# A three-helix minibinder against a Pseudomonas c-type cytochrome

Target, a c-type cytochrome from an unclassified Pseudomonas (possibly a single domain): MWNKFAYACLLAGLGLLATAPAQAQVDGPALYRQHCAKCHGDDGRANNMRGRLLFAQDLGDAKWQEHTSDAEILAAIRNGARMMSGYASKLNLEQQQALVREVRGLRQP

Starting binder, 64 residues: MSEKREKYMERIYNYYISAFENGKVSADELAELFAELYEDYKNDGQDDKARFFKELKKEFEKRA

Folding the sequences together gives this model.
């Protein structure tokens, strides 16, 4: 009983293109409207009654934008701050990073 | 614990009292806002904040 060489030409014919779930894009504007605009306003200026009552940050303020890092914005989204709820258990990291980009887009001239 | 919370709640209290006394908001508007905040914090599991706004809601319903 001798082991023979078994030559199997496996055609790894995966004719399937790797189709990433391309439809899983994060909608930063929708996330902002759902979670943030209630206090910060659609324009990020926190001029609505709820935002003023809770001392929500004016996200459009140019000095605040200049002196606040992306990491600090991300930390506030993840952990909350004072009256602001944290989202670390409710949003994944990609969603949280999309919100950081959305906040940066609210800067006023 | 309660000192830090009291100071922040005092700042909120002073803000809405000033707005109410200066005619910027009505008692009905405040009661509605506090009811919304109560529900949001209750649903978020933040019971201390929810209780704070529940009591404020009751106070301003009496004034309406």
């Amino acid at each position: 009983m001798w082991n023979k060489f078994a030559y199997a030409c496996l055609l790894a014919g995966l004719g399937l293109l790797a189709t990433a779930p391309a439809q899983a894009q994060v909608d930063g504007p929708a996330l902002y409207r759902q979670h943030c605009a209630k206090c910060h306003g659609d324009d990020g200026r926190a001029n609505n009654m709820r935002g003023r009552l809770l001392f929500a940050q004016d996200l459009g303020d140019a000095k605040w934008q200049e002196h606040t890092s992306d990491a600090e914005i991300l930390a506030a989204i993840r952990n909350g701050a004072r009256m602001m709820s944290g989202y670390a258990s409710k949003l994944n990291l990609e969603q949280q990073q999309a919100l950081v980009r959305e906040v940066r887009g609210l800067r006023q001239p | 614990m309660s000192e830090k919370r009291e100071k922040y709640m005092e700042r909120i209290y002073n803000y809405y009292i000033s707005a109410f006394e200066n005619g910027k908001v009505s008692a009905d508007e405040l009661a509605e806002l506090f009811a919304e905040l109560y529900e949001d914090y209750k649903n978020d599991g933040q019971d201390d904040k929810a209780r704070f706004f529940k009591e404020l809601k009751k106070e301003f319903e009496k004034r309406a």

On the target, the site combines a helical stretch (M49, R50, R52, L53, L54), the adjoining F55 and a loop running from R82 to G86, with K38 and K90 nearby. The binder meets it with three helices and their connecting loops.

All structures and binding effects here come from computation, and none is measured in a laboratory. Each mutant is built on the reference, the best design so far, and compared with it.

## Around target F55 and M83

R11->F/F53->M is predicted to impair binding. In the reference, binder R11 on helix 1 lies against target F55, and binder F53 on helix 3 against target M83. The mutant cannot be placed reliably, so its contacts are unknown. Losing either the charge at 11 or the rigid ring at 53 could be responsible.

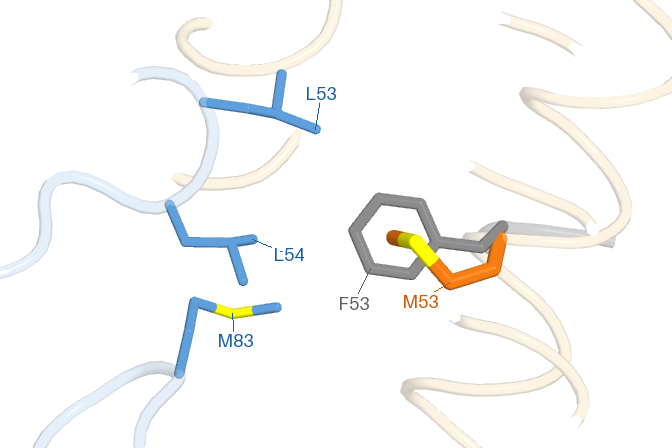
Binder F53->M, overlaid on the reference pose near target L53, L54 and M83, with the old side chain gray, the new one orange and target residues blue. Here and below, any dashes link polar atoms that lie close in one sampled model; the text goes by what most predictions agree on, which may be fewer bonds.

With Y15->W/F34->H, predicted binding is reduced. On binder helix 1, W15 touches target R52 and L53 just as the tyrosine does. On helix 2, F34 grazes target L53, whereas H34 makes no lasting contact. A polar histidine may suit this position poorly, though the bulkier W15 could also cost something.

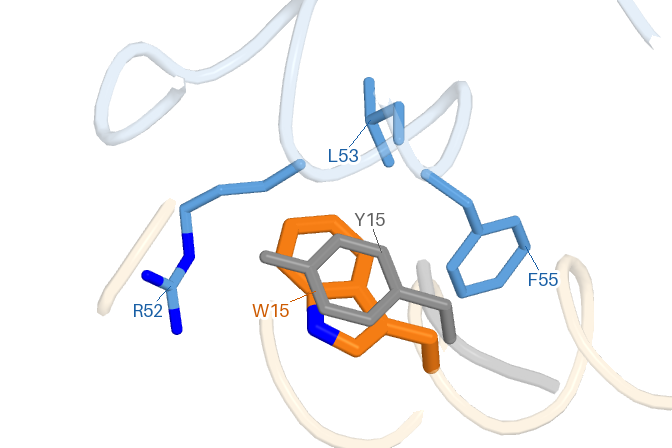
Binder Y15->W with target R52, L53 and F55.

Y15->F/K49->G lowers predicted binding. Binder Y15 loses its hydroxyl beside target R52 and L53, and binder K49, on helix 3, loses the side chain that rests on target M83. The mutant's placement is uncertain. Glycine plausibly both uncovers the methionine and loosens the helix.

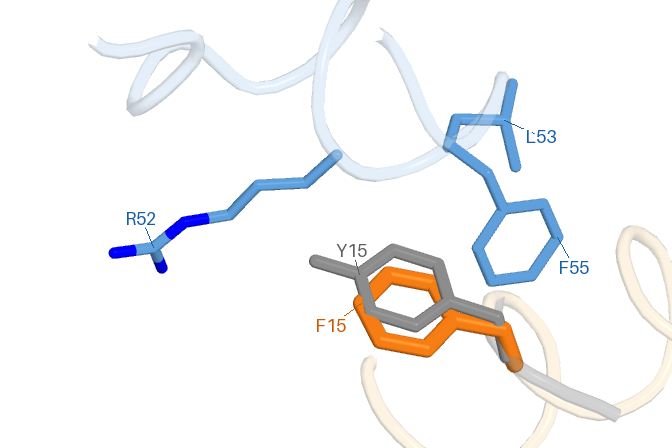
Binder Y15->F, overlaid on the reference pose near target R52, L53 and F55.

For I12->V/D40->G, predicted binding is greatly reduced. Binder I12 on helix 1 nestles among target L53, F55 and M83, while binder D40 on helix 2 forms salt bridges with target K38 and R50. No dependable complex emerges for the mutant. Valine may underfill the hydrophobic patch, and glycine cannot pair with the positive charges, but their shares of the loss are unknown.

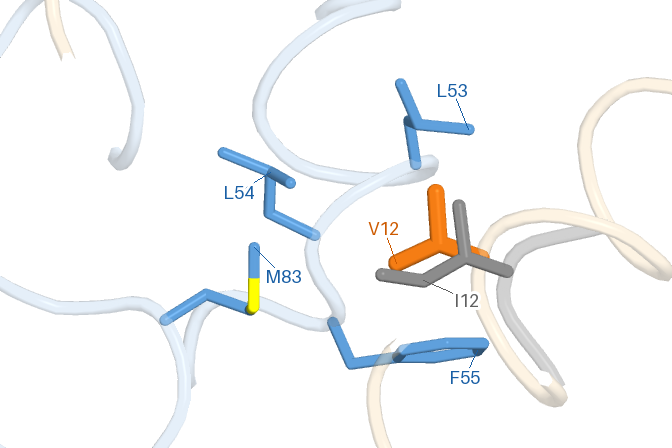
Binder I12->V, overlaid on the reference pose near target L53, L54, F55 and M83.

## The face of helix 2

F34->I/E36->I is predicted to impair binding severely. Binder F34 only brushes target L53, binder E36 only brushes target R50, and the mutant has no trustworthy pose. Such light contacts do not explain so large a loss. Two beta-branched residues may destabilize helix 2, or F34 may support the binder's core.

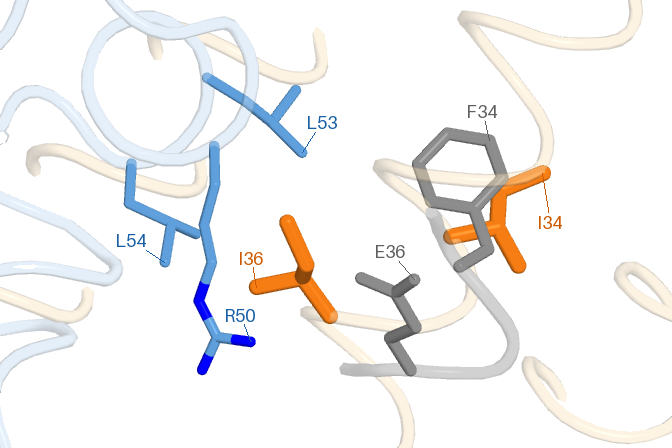
Binder F34->I/E36->I, overlaid on the reference pose near target R50, L53 and L54.

L37->N/Y41->R reduces predicted binding. Binder L37 leans on target R50, and binder Y41 both covers target M83 and hydrogen-bonds to its backbone. The mutant's position is unresolved. Asparagine offers less nonpolar surface, and arginine is unlikely to reproduce the tyrosine's combination of ring and hydroxyl.

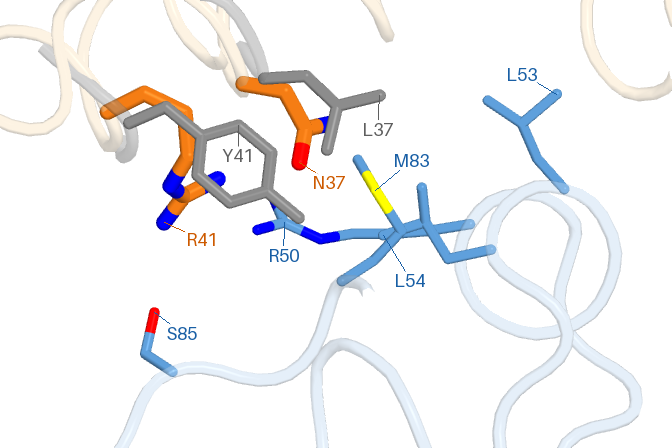
Binder L37->N/Y41->R, overlaid on the reference pose near target R50, L53, L54, M83 and S85.

Predicted binding also falls with L37->I/Y41->E, again without a reliable pose. Isoleucine keeps binder position 37 hydrophobic but changes the shape offered to target R50, and glutamate removes the ring from target M83. Neither charge at binder position 41 fares well, which suggests that tyrosine matters, although L37 changes both times.

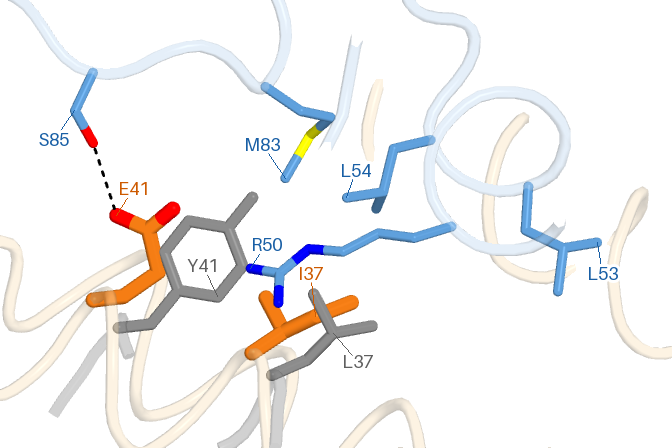
Binder L37->I/Y41->E with target R50, L53, L54, M83 and S85.

## Helices 1 and 3

R11->Q/K49->E is predicted to impair binding. The long side chains of binder R11 and K49 normally rest on target F55 and M83. The mutant gives no clear complex, but both replacements are shorter and probably offer those hydrophobic partners less to lean on.

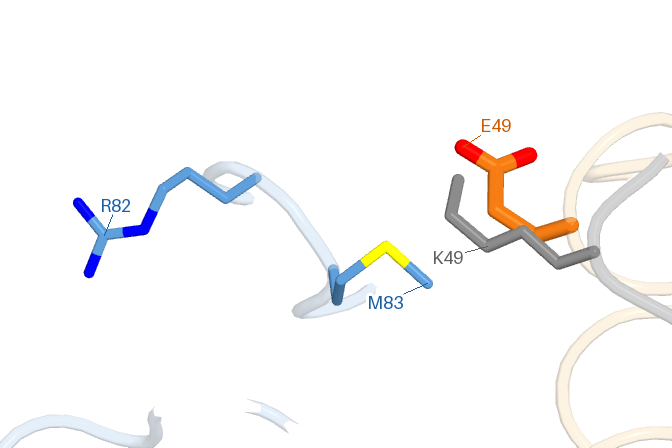
Binder K49->E with target R82 and M83.

With Q46->R/F53->L, predicted binding is reduced. Binder Q46, in a loop, hydrogen-bonds to target S85, and binder F53 contacts target M83. How the mutant sits is uncertain. Arginine may be unwelcome so near target K90, and leucine may fill less space than the ring.

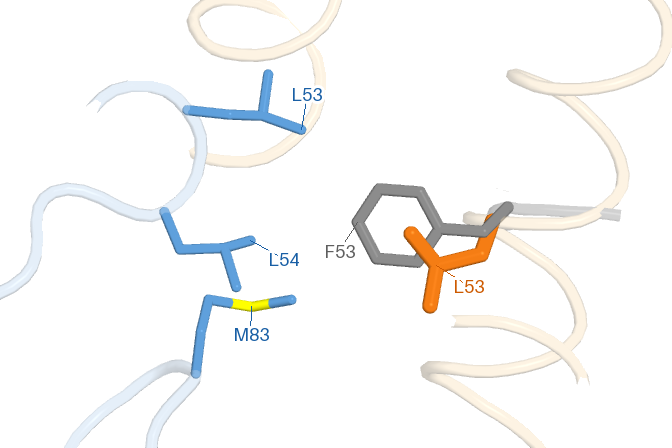
Binder F53->L, overlaid on the reference pose near target L53, L54 and M83.

Y8->F/F53->W lowers predicted binding. Binder Y8 on helix 1 lies against target R82 and M83, with binder F53 also on that methionine. Both positions stay aromatic, yet no convincing pose results. Tryptophan may be too bulky. Every mutant that replaces F53 fares worse, though each carries a second mutation.

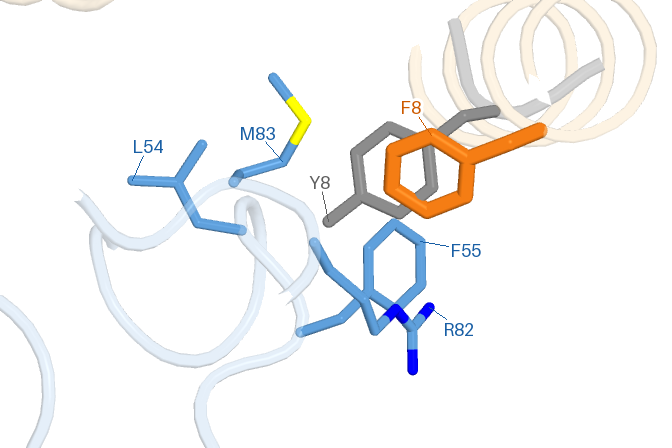
Binder Y8->F with target L54, F55, R82 and M83.

Y8->A/Y16->W is predicted to improve binding, and this mutant becomes the reference. Binder A8 still reaches target R82 and M83, so that contact needs no ring. Binder Y16 on helix 1 touches only target L53, whereas W16 also reaches target M49 and hydrogen-bonds to the backbone of target L53, as an indole NH can.

The neighbors shift too. Binder M9 gains target M83, binder L37 gains target L53, and binder I12 trades target L53 for L54. Binder Y15 leaves target R52 and L53. A smaller residue at one end and a larger one at the other may let helix 1 settle more snugly, but neither mutation is tested alone.

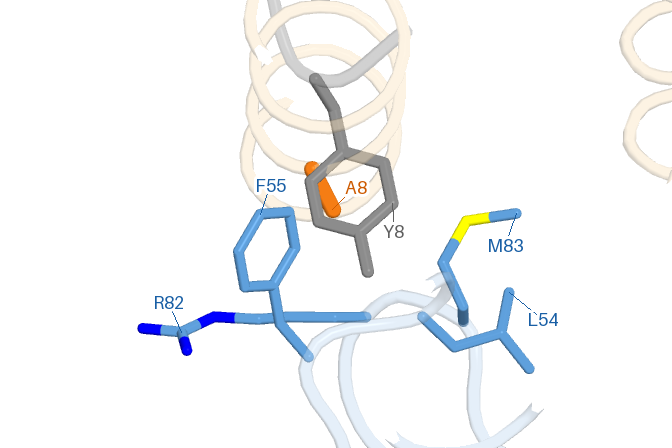
Binder Y8->A with target L54, F55, R82 and M83.

For R11->H/K58->E, predicted binding is reduced. Binder H11 keeps the contact with target F55, and position 58 on helix 3 makes no stable contact before or after. Binder F53, however, loses touch with target L53. Arginine's length and charge may suit the F55 ring better, or the charge reversal may disturb helix 3.

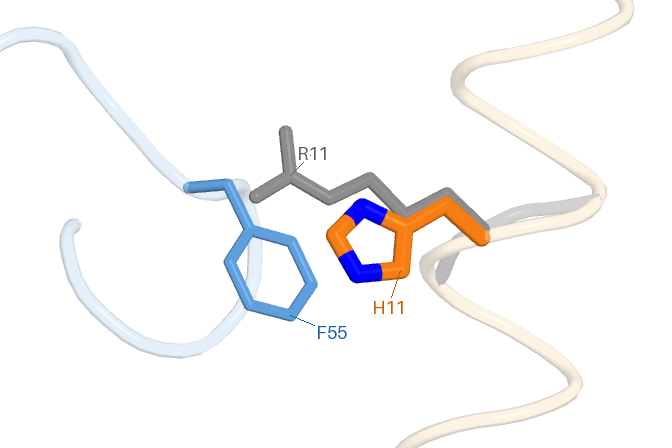
Binder R11->H with target F55.

## Helix 3 and the preceding loop

D47->K/F60->I improves predicted binding, and both mutations carry forward. Neither helix 3 position holds a contact with the target before or after, and binder Q46 loses its hydrogen bond to target S85. The contacts do not account for the gain, which may arise within the binder's own fold.

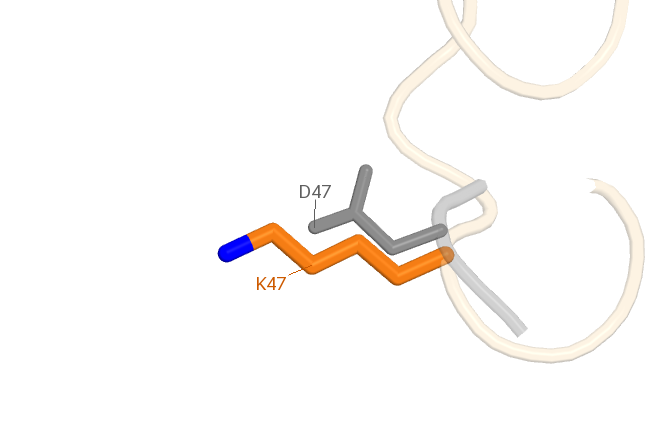
Binder D47->K, with no target residue close enough to be drawn.

With Q46->E/K49->L, predicted binding is improved, giving a new reference. Binder Q46 only grazes target S85, while E46 sits against it. Binder L49 keeps the contact with target M83, now without a charge. Binder D44 also settles against target S85, and binder R5 gains hydrogen bonds to the backbone of target R82 and M84.

Leucine plausibly suits the methionine better than lysine, glycine or glutamate, and an acid at 46 may suit a site rich in positive charge. The two effects cannot be separated.

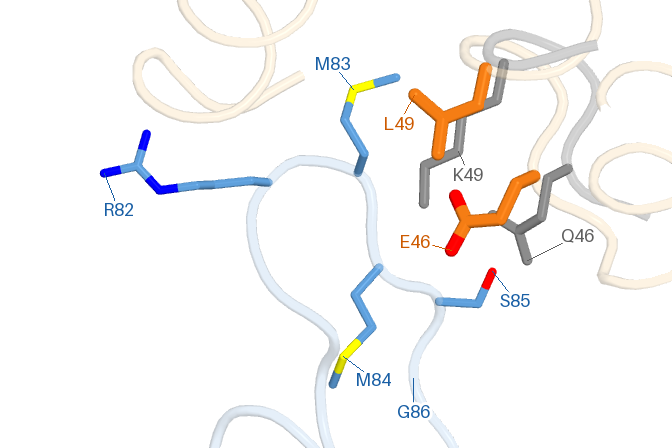
Binder Q46->E/K49->L with target R82, M83, M84, S85 and G86.

## Around target R50 and R82

K4->E/E36->M leaves predicted binding essentially unchanged, and the reference stays. On binder helix 1, K4 hardly reaches target R82, whereas E4 lies against it and forms a salt bridge. Binder M36 contacts target R50 where the glutamate has no steady partner, but binder W16 loses target M49. The gains may offset that loss, or be too exposed to water to matter much.

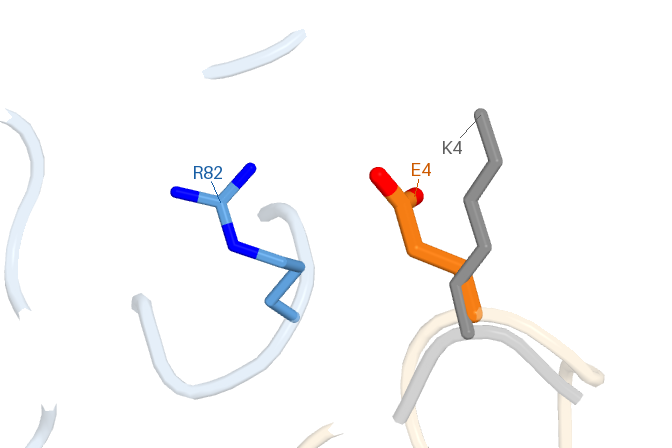
Binder K4->E with target R82.

Predicted binding is about the same with L33->G/D48->N, which is not kept. Binder L33 on helix 2 covers target M49, R50 and L53, while G33 only skims target L53. Position 48 on helix 3 has no steady contact either way. Binder W16 loses target M49, and binder D44 loses target S85.

In exchange, binder E36 forms a salt bridge with target R50, binder D40 presses against target K38, and binder E46 hydrogen-bonds to target S85. These contacts may compensate for the missing leucine.

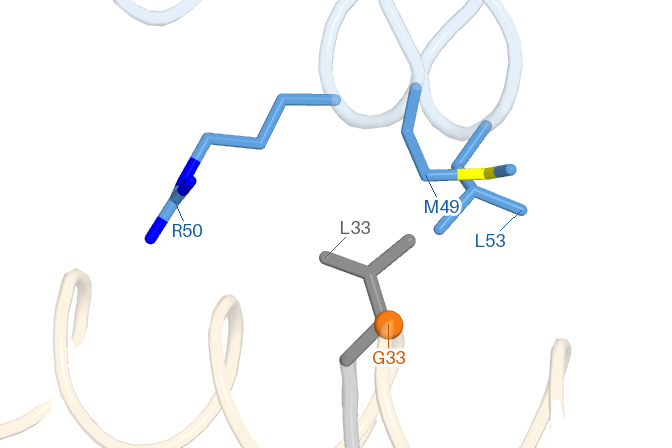
Binder L33->G with target M49, R50 and L53.

R5->Y/L37->Q is predicted to impair binding, so the reference stands. Binder Y5 scarcely reaches target R82 and lacks the arginine's hydrogen bonds to the backbone of target R82 and M84. Binder Q37 still touches target L53 and L54 but swaps leucine's packing on target R50 for a hydrogen bond. Binder W16 again loses target M49, and binder D44 loses target S85.

New polar links join binder K4, E36 and E46 to the target's N79 backbone, R50 and S85, respectively. They apparently cannot make up for the lost backbone bonds and a polar amide beside the target's leucines.

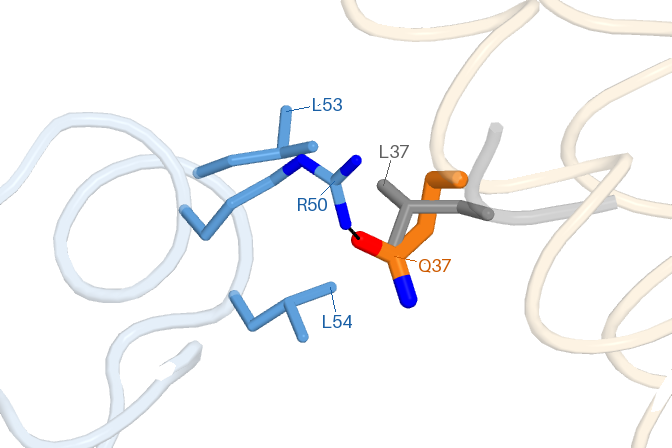
Binder L37->Q with target R50, L53 and L54.

## The assembled interface

The best design carries Y8->A/Y16->W/Q46->E/D47->K/K49->L/F60->I. Its predicted binding is greatly improved over the start, and its interface is modelled with confidence.

Final binder: MSEKREKAMERIYNYWISAFENGKVSADELAELFAELYEDYKNDGEKDLARFFKELKKEIEKRA

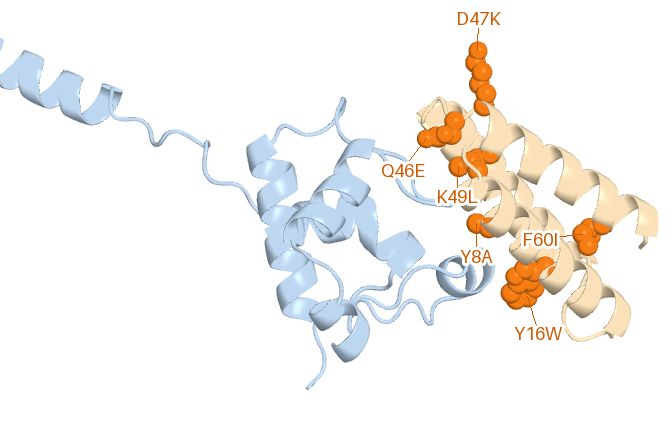
The whole final complex, with the target pale blue, the binder pale orange and side chains that differ from the start as orange spheres.

The predictions favor a close hydrophobic fit around two parts of the target. Target M83 is enclosed by binder A8, M9, I12, Y41, L49, F52 and F53. Target L53 and L54 are covered by binder I12, W16, L33, F34, L37 and F53, while binder R11 and Y15 rest on target F55. The favored sizes are small at binder position 8 and large at 16, with isoleucine at 12, leucine at 37 and 49, and phenylalanine at 34 and 53.

Polar groups complete the fit. Binder R5, W16 and Y41 hydrogen-bond to the target's backbone, binder D40 pairs with target K38 and R50, and binder D44 pairs with target K90 and joins E46 at target S85.

Because mutations come in pairs, each single preference is an inference. The predictions argue against trimming binder I12 or D40, putting polar residues at 34 or 37, charging position 41, and replacing R5, R11 or F53. Binder L33 appears more forgiving, and extra contacts at the rim do not by themselves improve predicted binding.